# Fitting a minibinder to a head-tail connector protein

A tryptophan, with its broad double ring, is the landmark of this binding site. It belongs to the target, a head-tail connector protein from Tissierellales (possibly just one domain of it). The binder is an 80-residue helical miniprotein.

Target sequence: MINLQETKEWLRVDYDEDDTQIQLLIDTAETYLRDSIDDFDIKLVNDKFKNKAKLVMLVLVTNWYDNREFTELNVDEKVRYTINSLIQQMKHGYYGDINE

Starting binder: QSEFFNLEGMSEEELRELAREAAKEAVRRAFRRELLEYMLELLQNNPDSENIWEENKKKFPKLAKITDKLEELIDEAFDQ

Predicted complex (target, then binder):
């Protein structure tokens, strides 16, 4: 999935003082997806699912990192609405080789 | 409650460093919000793209270049 060093580059964080918090956000995002989507680890074999999951995780981590002190309501609601819709699609979508 | 801090105990140099770091943090926050908006557009418009992660990776350098330049200008402003 995404790791701490990679995530810090995406967030433009070049100091270490938030490392523990960022790692916690990464772990939380993965757990949230795994708990929300049946057969998550099986579906991860599909490249489209994996790439979508990575992007969803980065959205969650980016939003949560900024929201620890500052929040813009319009962006937060857009994130929540879009991610909830996406998680429903990932729960119920077809992701390859079940029939192959 | 007042939004202004009592800055009477800070040196001019401490105030400049505080302002420099605040300006850089604002640029980085704007970077993250802009990237977030782009990622949401990718997910909304083409969530099943085989290349969705690669498309996200292409946006990063373009946005990073702009924000790096802004941080350089901030440093130049506070160095003079």
């Amino acid at each position: 999935m995404i790791n701490l060093q990679e995530t810090k580059e995406w967030l433009r964080v070049d100091y270490d003082e938030d490392d523990t918090q960022i790692q916690l956000l990464i772990d939380t995002a993965e757990t949230y997806l795994r708990d929300s989507i049946d057969d998550f680890d099986i579906k991860l074999v599909n490249d489209k699912f994996k790439n979508k999951a990575k992007l969803v995780m980065l959205v969650l981590v980016t939003n949560w990192y900024d929201n620890r002190e500052f929040t813009e309501l319009n962006v937060d609601e857009k994130v929540r609405y879009t991610i909830n819709s996406l998680i429903q699609q990932m729960k119920h979508g077809y992701y390859g080789d079940i029939n192959e | 409650q007042s939004e202004f801090f009592n800055l009477e105990g800070m040196s001019e140099e401490e105030l400049r460093e505080l302002a420099r770091e605040a300006a850089k943090e604002a640029v980085r926050r704007a970077f993250r919000r802009e990237l977030l908006e782009y990622m949401l557009e990718l997910l909304q418009n083409n969530p099943d793209s085989e290349n969705i992660w690669e498309e996200n990776k292409k946006k990063f350098p373009k946005l990073a270049k702009i924000t790096d330049k802004l941080e350089e200008l901030i440093d130049e402003a506070f160095d003079q």

The tryptophan is the target's W10. Just after it comes a loop carrying R12 and D14, while other target helices offer a greasy surface, including L55, L58, V59 and V79, bordered by charges. The binder meets this site mainly with its second and third helices.

Every structure and every verdict on binding here comes from computation, not experiment. Each trial edits the parent, meaning the best design so far, and is compared with it. Edits always refer to binder residues.

## Trial 1

What happens when helix 2 takes F31A, L36Y and E37R together?

Result: The variant scores far below the parent and has no reliable predicted placement. In the parent, F31 rests against the target's R12, L36 nestles among target V59, T62, N63, V75 and V79, and E37 pairs with target K78. Lost bulk, crowding or charge repulsion could each be responsible.

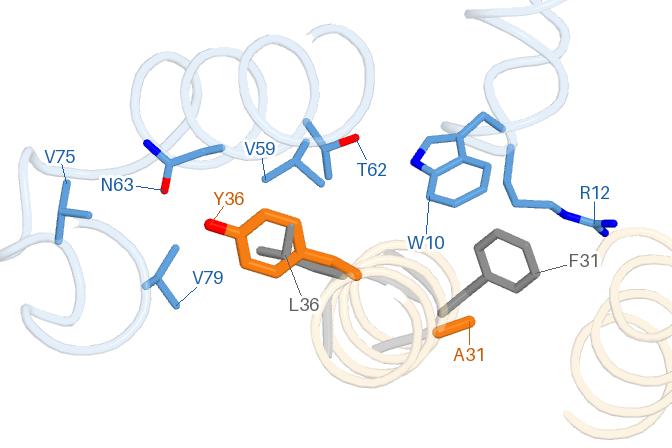
L36Y and F31A near target W10, R12, V59 and V79, with old side chains gray, new ones orange and target residues blue. These views use one predicted model apiece and draw its polar contacts as dashes; only those that persist from model to model count as bonds in the text.

## Trial 2

How does helix 2 respond to L35I, L42S and L43Y?

Result: This design lands far below the parent, and its binding mode is uncertain. The original leucines cover greasy target surface: L35 meets W10, L42 meets L55, and L43 meets L55, V56 and L86. Changing their shape and polarity may spoil that fit, though no single edit can be blamed.

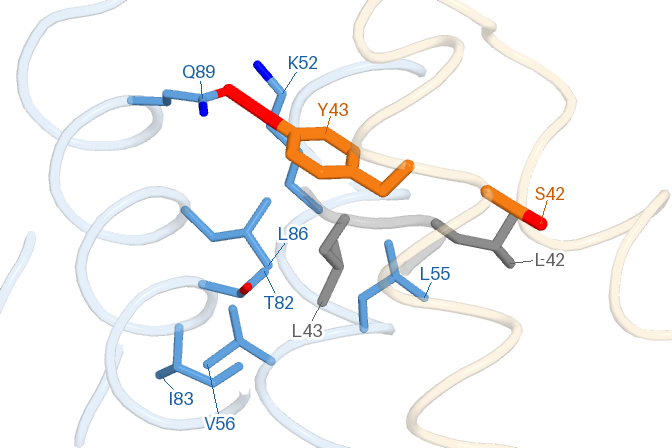
L43Y and L42S beside target L55, V56 and L86.

## Trial 3

What does R32G, in helix 2, do by itself?

Result: It scores far below the parent, with no dependable model of the complex. The binder's R32 hydrogen-bonds to the backbone of target L11, lies against L11, Y65 and D66, and forms a salt bridge with D66. Glycine can do none of this and tends to loosen helices, so both effects probably count.

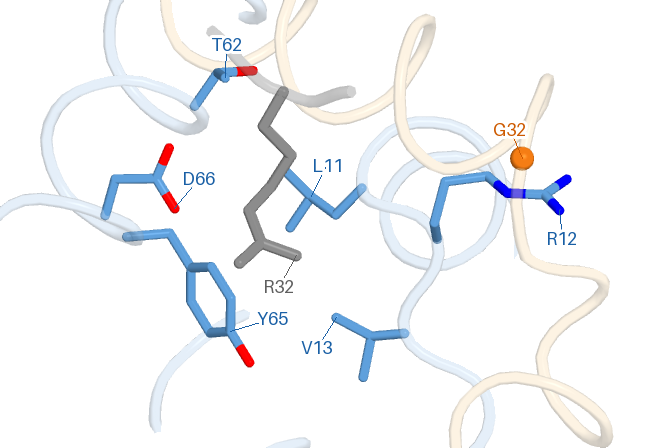
R32G overlaid on the parent's pose, with target L11, Y65 and D66.

## Trial 4

Suppose all the replacements are hydrophobic: how do L35V, L36I and L43F fare?

Result: The score falls far below the parent's, and the docking is unresolved. The parent's leucines reach target W10, the patch around V59, and the patch around L86, respectively. Valine and isoleucine branch close to the backbone and phenylalanine is bulkier, which suggests that greasiness alone is not enough somewhere in this set.

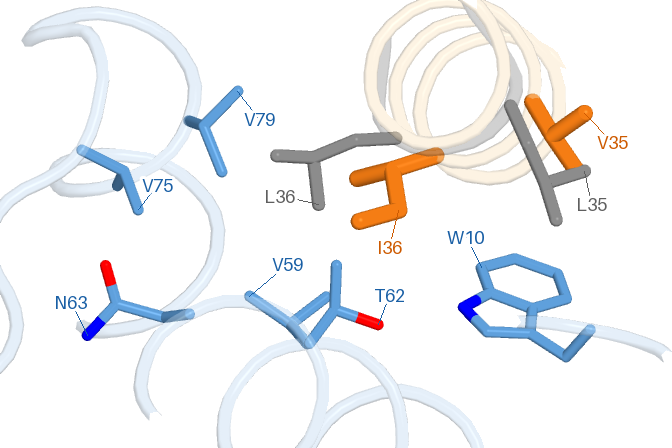
L36I and L35V near target W10, V59, T62 and V79.

## Trial 5

Where do R29M and M39L in helix 2, plus D48K in the following loop, leave the design?

Result: They leave it far below the parent, without a trustworthy pose. The parent's R29 touches target F70, M39 lies across target L55, L58 and V59, and D48 pairs with target K52. A lysine there could repel its former partner, but this trial cannot separate that from the other changes.

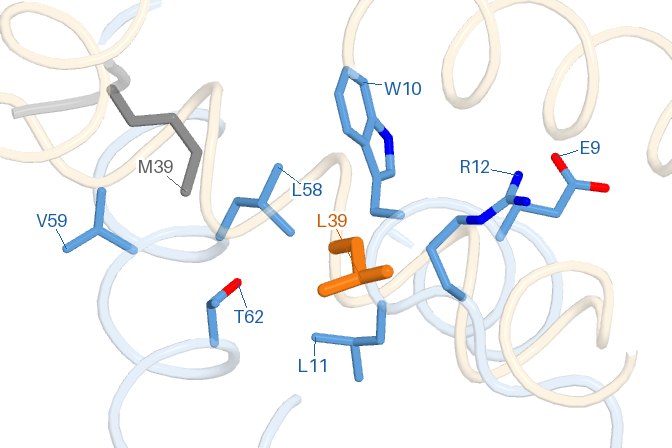
M39L overlaid on the parent's pose, with target L58, V59 and T62.

## Trial 6

What follows from R29Q together with the loop edits P47L and D48E?

Result: The trio scores far below the parent, and its position on the target is unclear. R29 had met target F70, P47 only grazed target K52, L86 and Q89, and D48 paired with K52. Glutamate keeps the charge, so these contacts explain little. Removing proline might change the loop's shape.

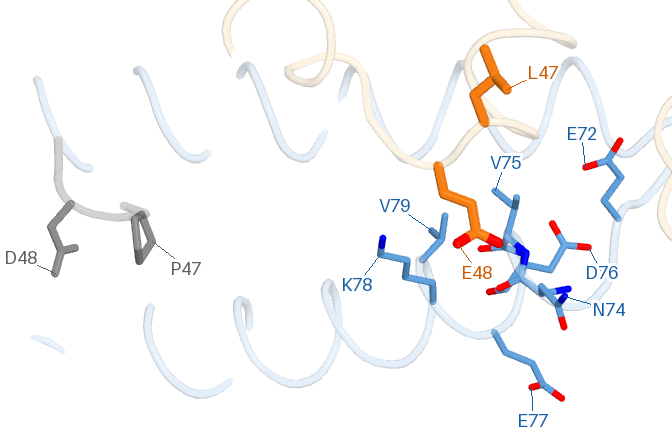
P47L and D48E overlaid on the parent's pose, with target V75, K78 and V79.

## Trial 7

What if prolines move, through L36P, M39P and P47A?

Result: Far below the parent is where this variant scores, with no credible docked structure. L36 and M39 normally sit side by side over target V59 and its neighbors, while P47 makes only glancing contact. Proline lacks the backbone NH that a helix needs, so a distorted helix 2 is a plausible cause.

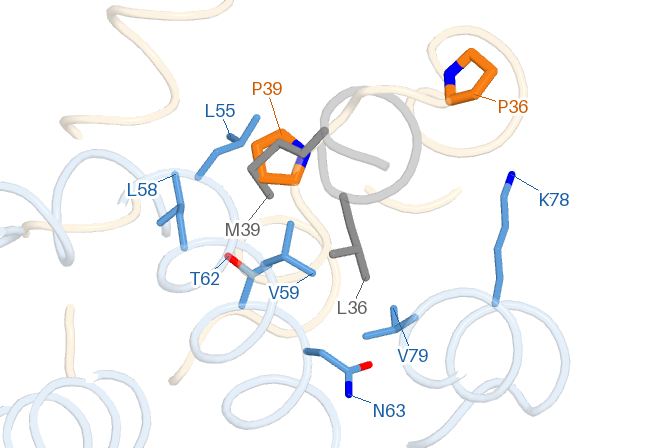
L36P and M39P overlaid on the parent's pose, with target L55, V59 and V79.

## Trial 8

How do R28G and L43N in helix 2 combine with E50S in the loop?

Result: Together they score far below the parent, and the prediction cannot place the binder reliably. R28 had bonded to the backbone of target R12 and paired with D14, L43 had covered target L55, V56 and L86, and E50's backbone had bonded to target N51. Serine could keep that last bond, making the other edits likelier suspects.

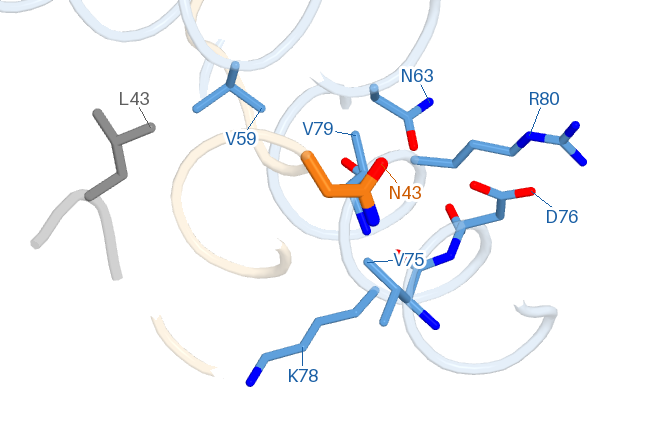
L43N overlaid on the parent's pose, with target V59, V75 and V79.

## Trial 9

Turning to helix 3, what is the effect of F60V?

Result: The edit scores below the parent. Phenylalanine spans target E9, W10 and R12, whereas the shorter valine reaches only W10. Elsewhere, binder L36 loses touch with target N63. The reduced coverage may contribute, though one substitution cannot show that this position needs a ring.

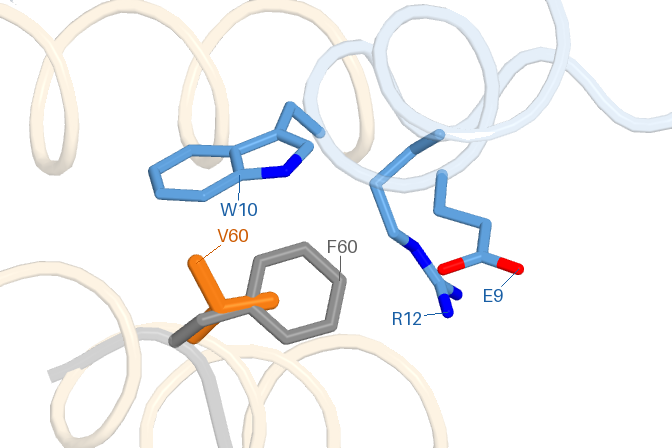
F60V beside target E9, W10 and R12.

## Trial 10

What comes of the lone edit L40H in helix 2?

Result: Histidine takes the design far below the parent and leaves the pose in doubt. The binder's L40 fits against target K78, V79 and T82. A flat, polar ring probably suits that spot less well than leucine's hydrocarbon branches.

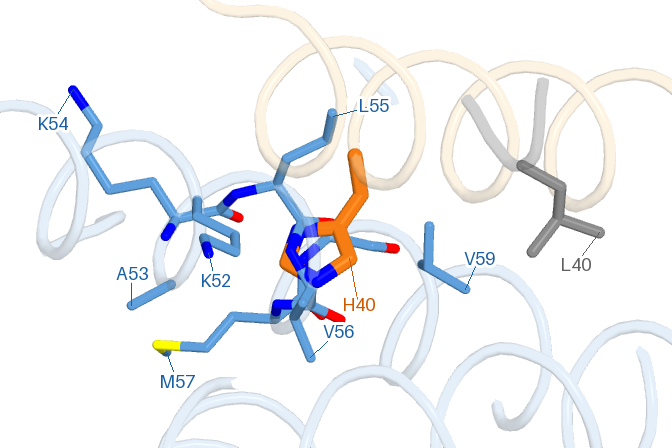
L40H overlaid on the parent's pose, with target L55, V56 and V59.

## Trial 11

And if L40H is joined by F31S and F60Y?

Result: Again the score sits far below the parent's, with no secure placement. In the parent, both phenylalanines touch target R12, and F60 also meets E9 and W10. Since L40H alone produces a large drop, we learn little about either companion edit.

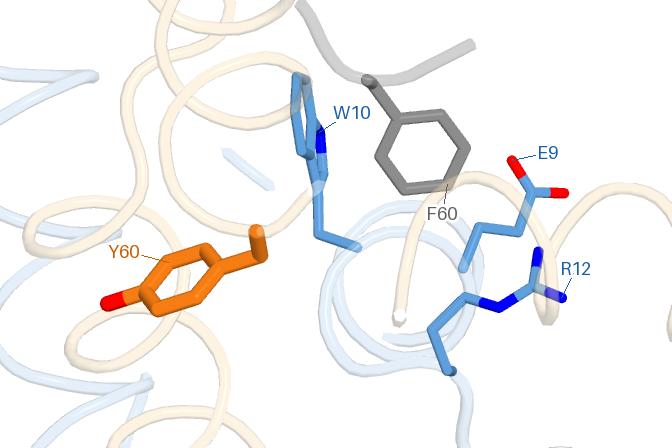
F60Y overlaid on the parent's pose, with target E9, W10 and R12.

## Trial 12

What difference does one hydroxyl make, with F31Y in helix 2?

Result: The variant scores above the parent and replaces it. Phenylalanine touched only target R12. Tyrosine keeps that contact, extends to W10 and L11, and hydrogen-bonds to the backbone of W10. The hydroxyl appears to give the ring a polar anchor without sacrificing its packing. F31Y is carried forward.

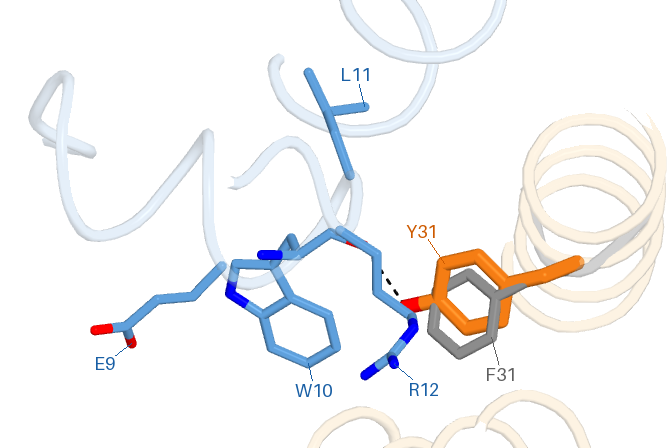
F31Y beside target W10, L11 and R12.

## Trial 13

What happens when D48N neutralizes a charge in the loop?

Result: This one scores below the parent. In the current parent, D48 merely brushes target K48 and K52, and asparagine brushes K52 alone. Binder E50 gains a salt bridge to target K48 but loses its backbone bond to N51. Weaker attraction to the lysines is possible, but the contacts give no clear explanation.

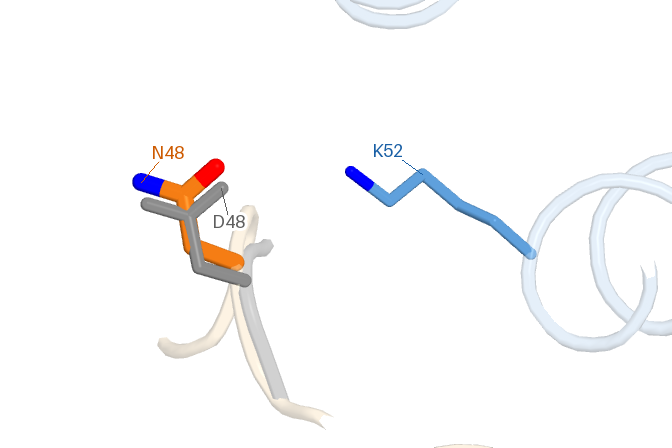
D48N near target K52.

## Trial 14

With one edit in each helix, how do N6D, M39L and K57E perform?

Result: The combination comes in far below the parent. Position 6 has no lasting target contact either way. Leucine 39 keeps target L58 and V59 but gives up L55 and T62, and E57 loses lysine's contact with target W10. Binder R28 and E50 also lose hydrogen bonds, and L42 leaves target L55. The losses are too scattered to assign here.

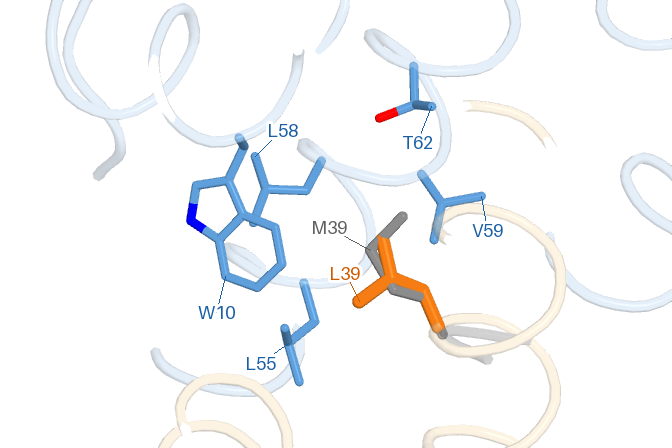
M39L among target L55, L58, V59 and T62.

## Trial 15

What about R29K in helix 2, with K57E and F60K in helix 3?

Result: This design scores above the parent and becomes the new one, so all three edits stay. In the outgoing parent, R29 pairs with target D66; lysine pairs with E69 instead. Positions 57 and 60 both keep touching target W10, although 60 loses E9, and binder E50 loses its bond to target N51.

The contacts do not readily explain the gain, and no edit is isolated. Lysine 60, like valine earlier, reaches only W10, so that narrower contact need not be costly in itself.

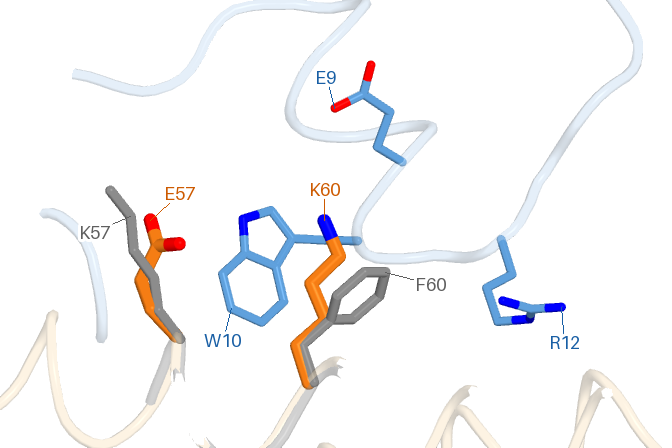
F60K and K57E near target E9, W10 and R12.

## Trial 16

How does helix 2 take E25K, R28H and L36F?

Result: The score drops far below the parent's, and no binding arrangement is convincing. E25 only skims target Y15, but R28 holds target R12 and D14, and L36 fills the space between target V59 and V79. Histidine may be too short and weakly charged, or phenylalanine too large.

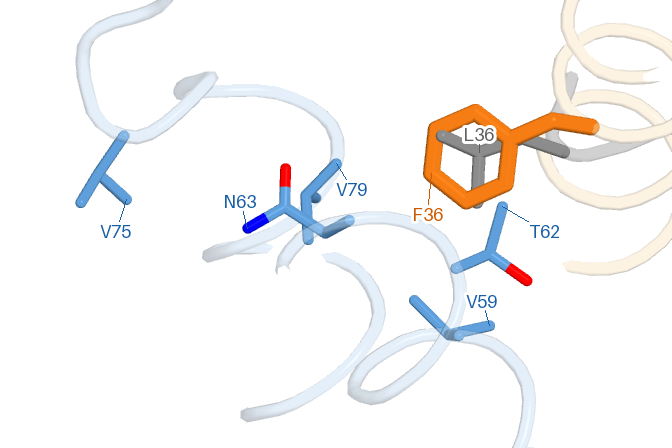
L36F among target V59, T62, N63, V75 and V79.

## Trial 17

What does M39L do with no other edit beside it?

Result: Alone, it scores far below the parent. Methionine spans target L55, L58, V59 and T62, while leucine retains only L58 and V59. Binder L42, D48 and E57 also lose their hold on target L55, K52 and W10, respectively. Methionine's long, flexible chain seems to seat the binder in a way that branched leucine cannot, which could also account for trials 5 and 14.

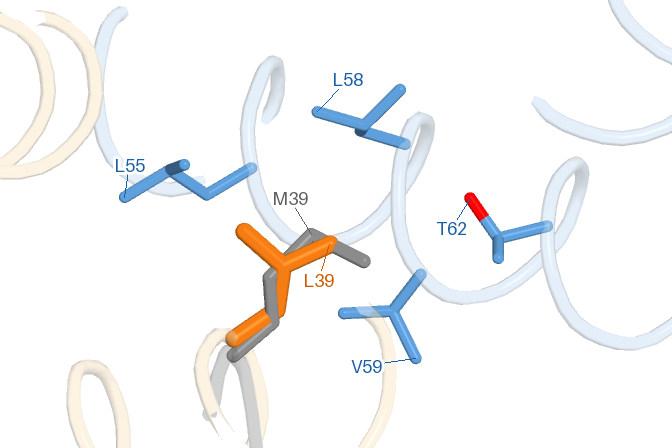
M39L beside target L55, L58, V59 and T62.

## Trial 18

What changes if M39L comes with E25S in helix 2 and I52L in helix 3?

Result: The design again ranks far below the parent. Serine 25 gives up the faint touch on target Y15. Leucine 39 now meets target W10 and L55, abandoning L58, V59 and T62, and leucine 52 keeps target L55 but loses N51. Binder Y31, L42 and D48 shed contacts too. M39L probably explains much of the drop.

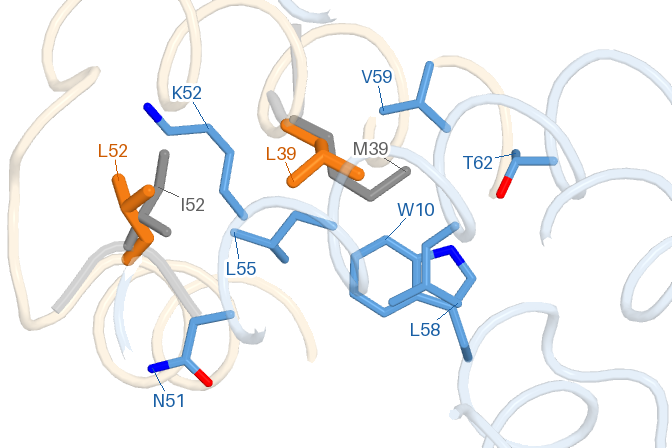
M39L and I52L near target W10, N51, L55 and V59.

## What this target wants

The best design is the one from trial 15. It carries R29K, F31Y, K57E and F60K, scores far above the starting binder, and has a confidently predicted interface.

Final binder: QSEFFNLEGMSEEELRELAREAAKEAVRKAYRRELLEYMLELLQNNPDSENIWEENEKKKPKLAKITDKLEELIDEAFDQ

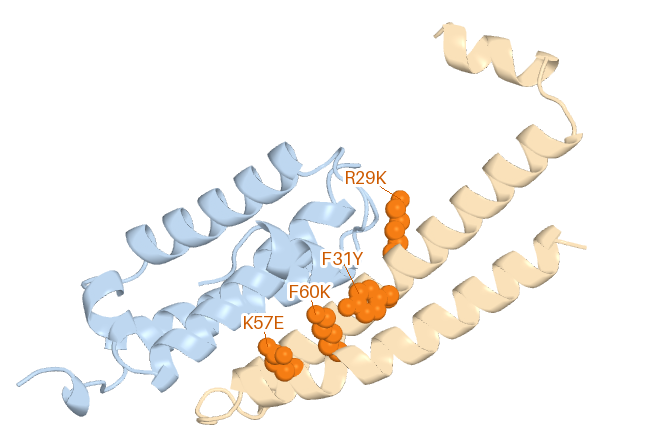
The final complex, with the target pale blue, the binder pale orange and the side chains that differ from the start as orange spheres.

The predictions favor a closely fitted hydrophobic stripe along binder helix 2. Single edits support methionine at 39, over target L55, L58, V59 and T62, and leucine at 40, against target V79. Binder L35, L36, L42 and L43 complete the stripe, though they were changed only in groups. Helix 3 adds I52, W53 and N56 around target W10 and L55, whose roles rest mainly on modelled contacts.

Around target residues 10 to 14, the models favor side chains that bond to the backbone: tyrosine at binder position 31, arginine at 32 and, less directly tested, arginine at 28. Complementary charges line the rim, where binder R28, K29, R32, E37, D48 and D68 pair with target D14, E69, D66, K78, K52 and R12, respectively. E57 and K60 suit the surface beside target W10, at least together with K29.

The clearest things to avoid, by these predictions, are glycine at binder position 32, leucine at 39 and histidine at 40, with smaller penalties for asparagine at 48 and valine at 60. Prolines within helix 2 and wholesale reshaping of its leucines also look unpromising.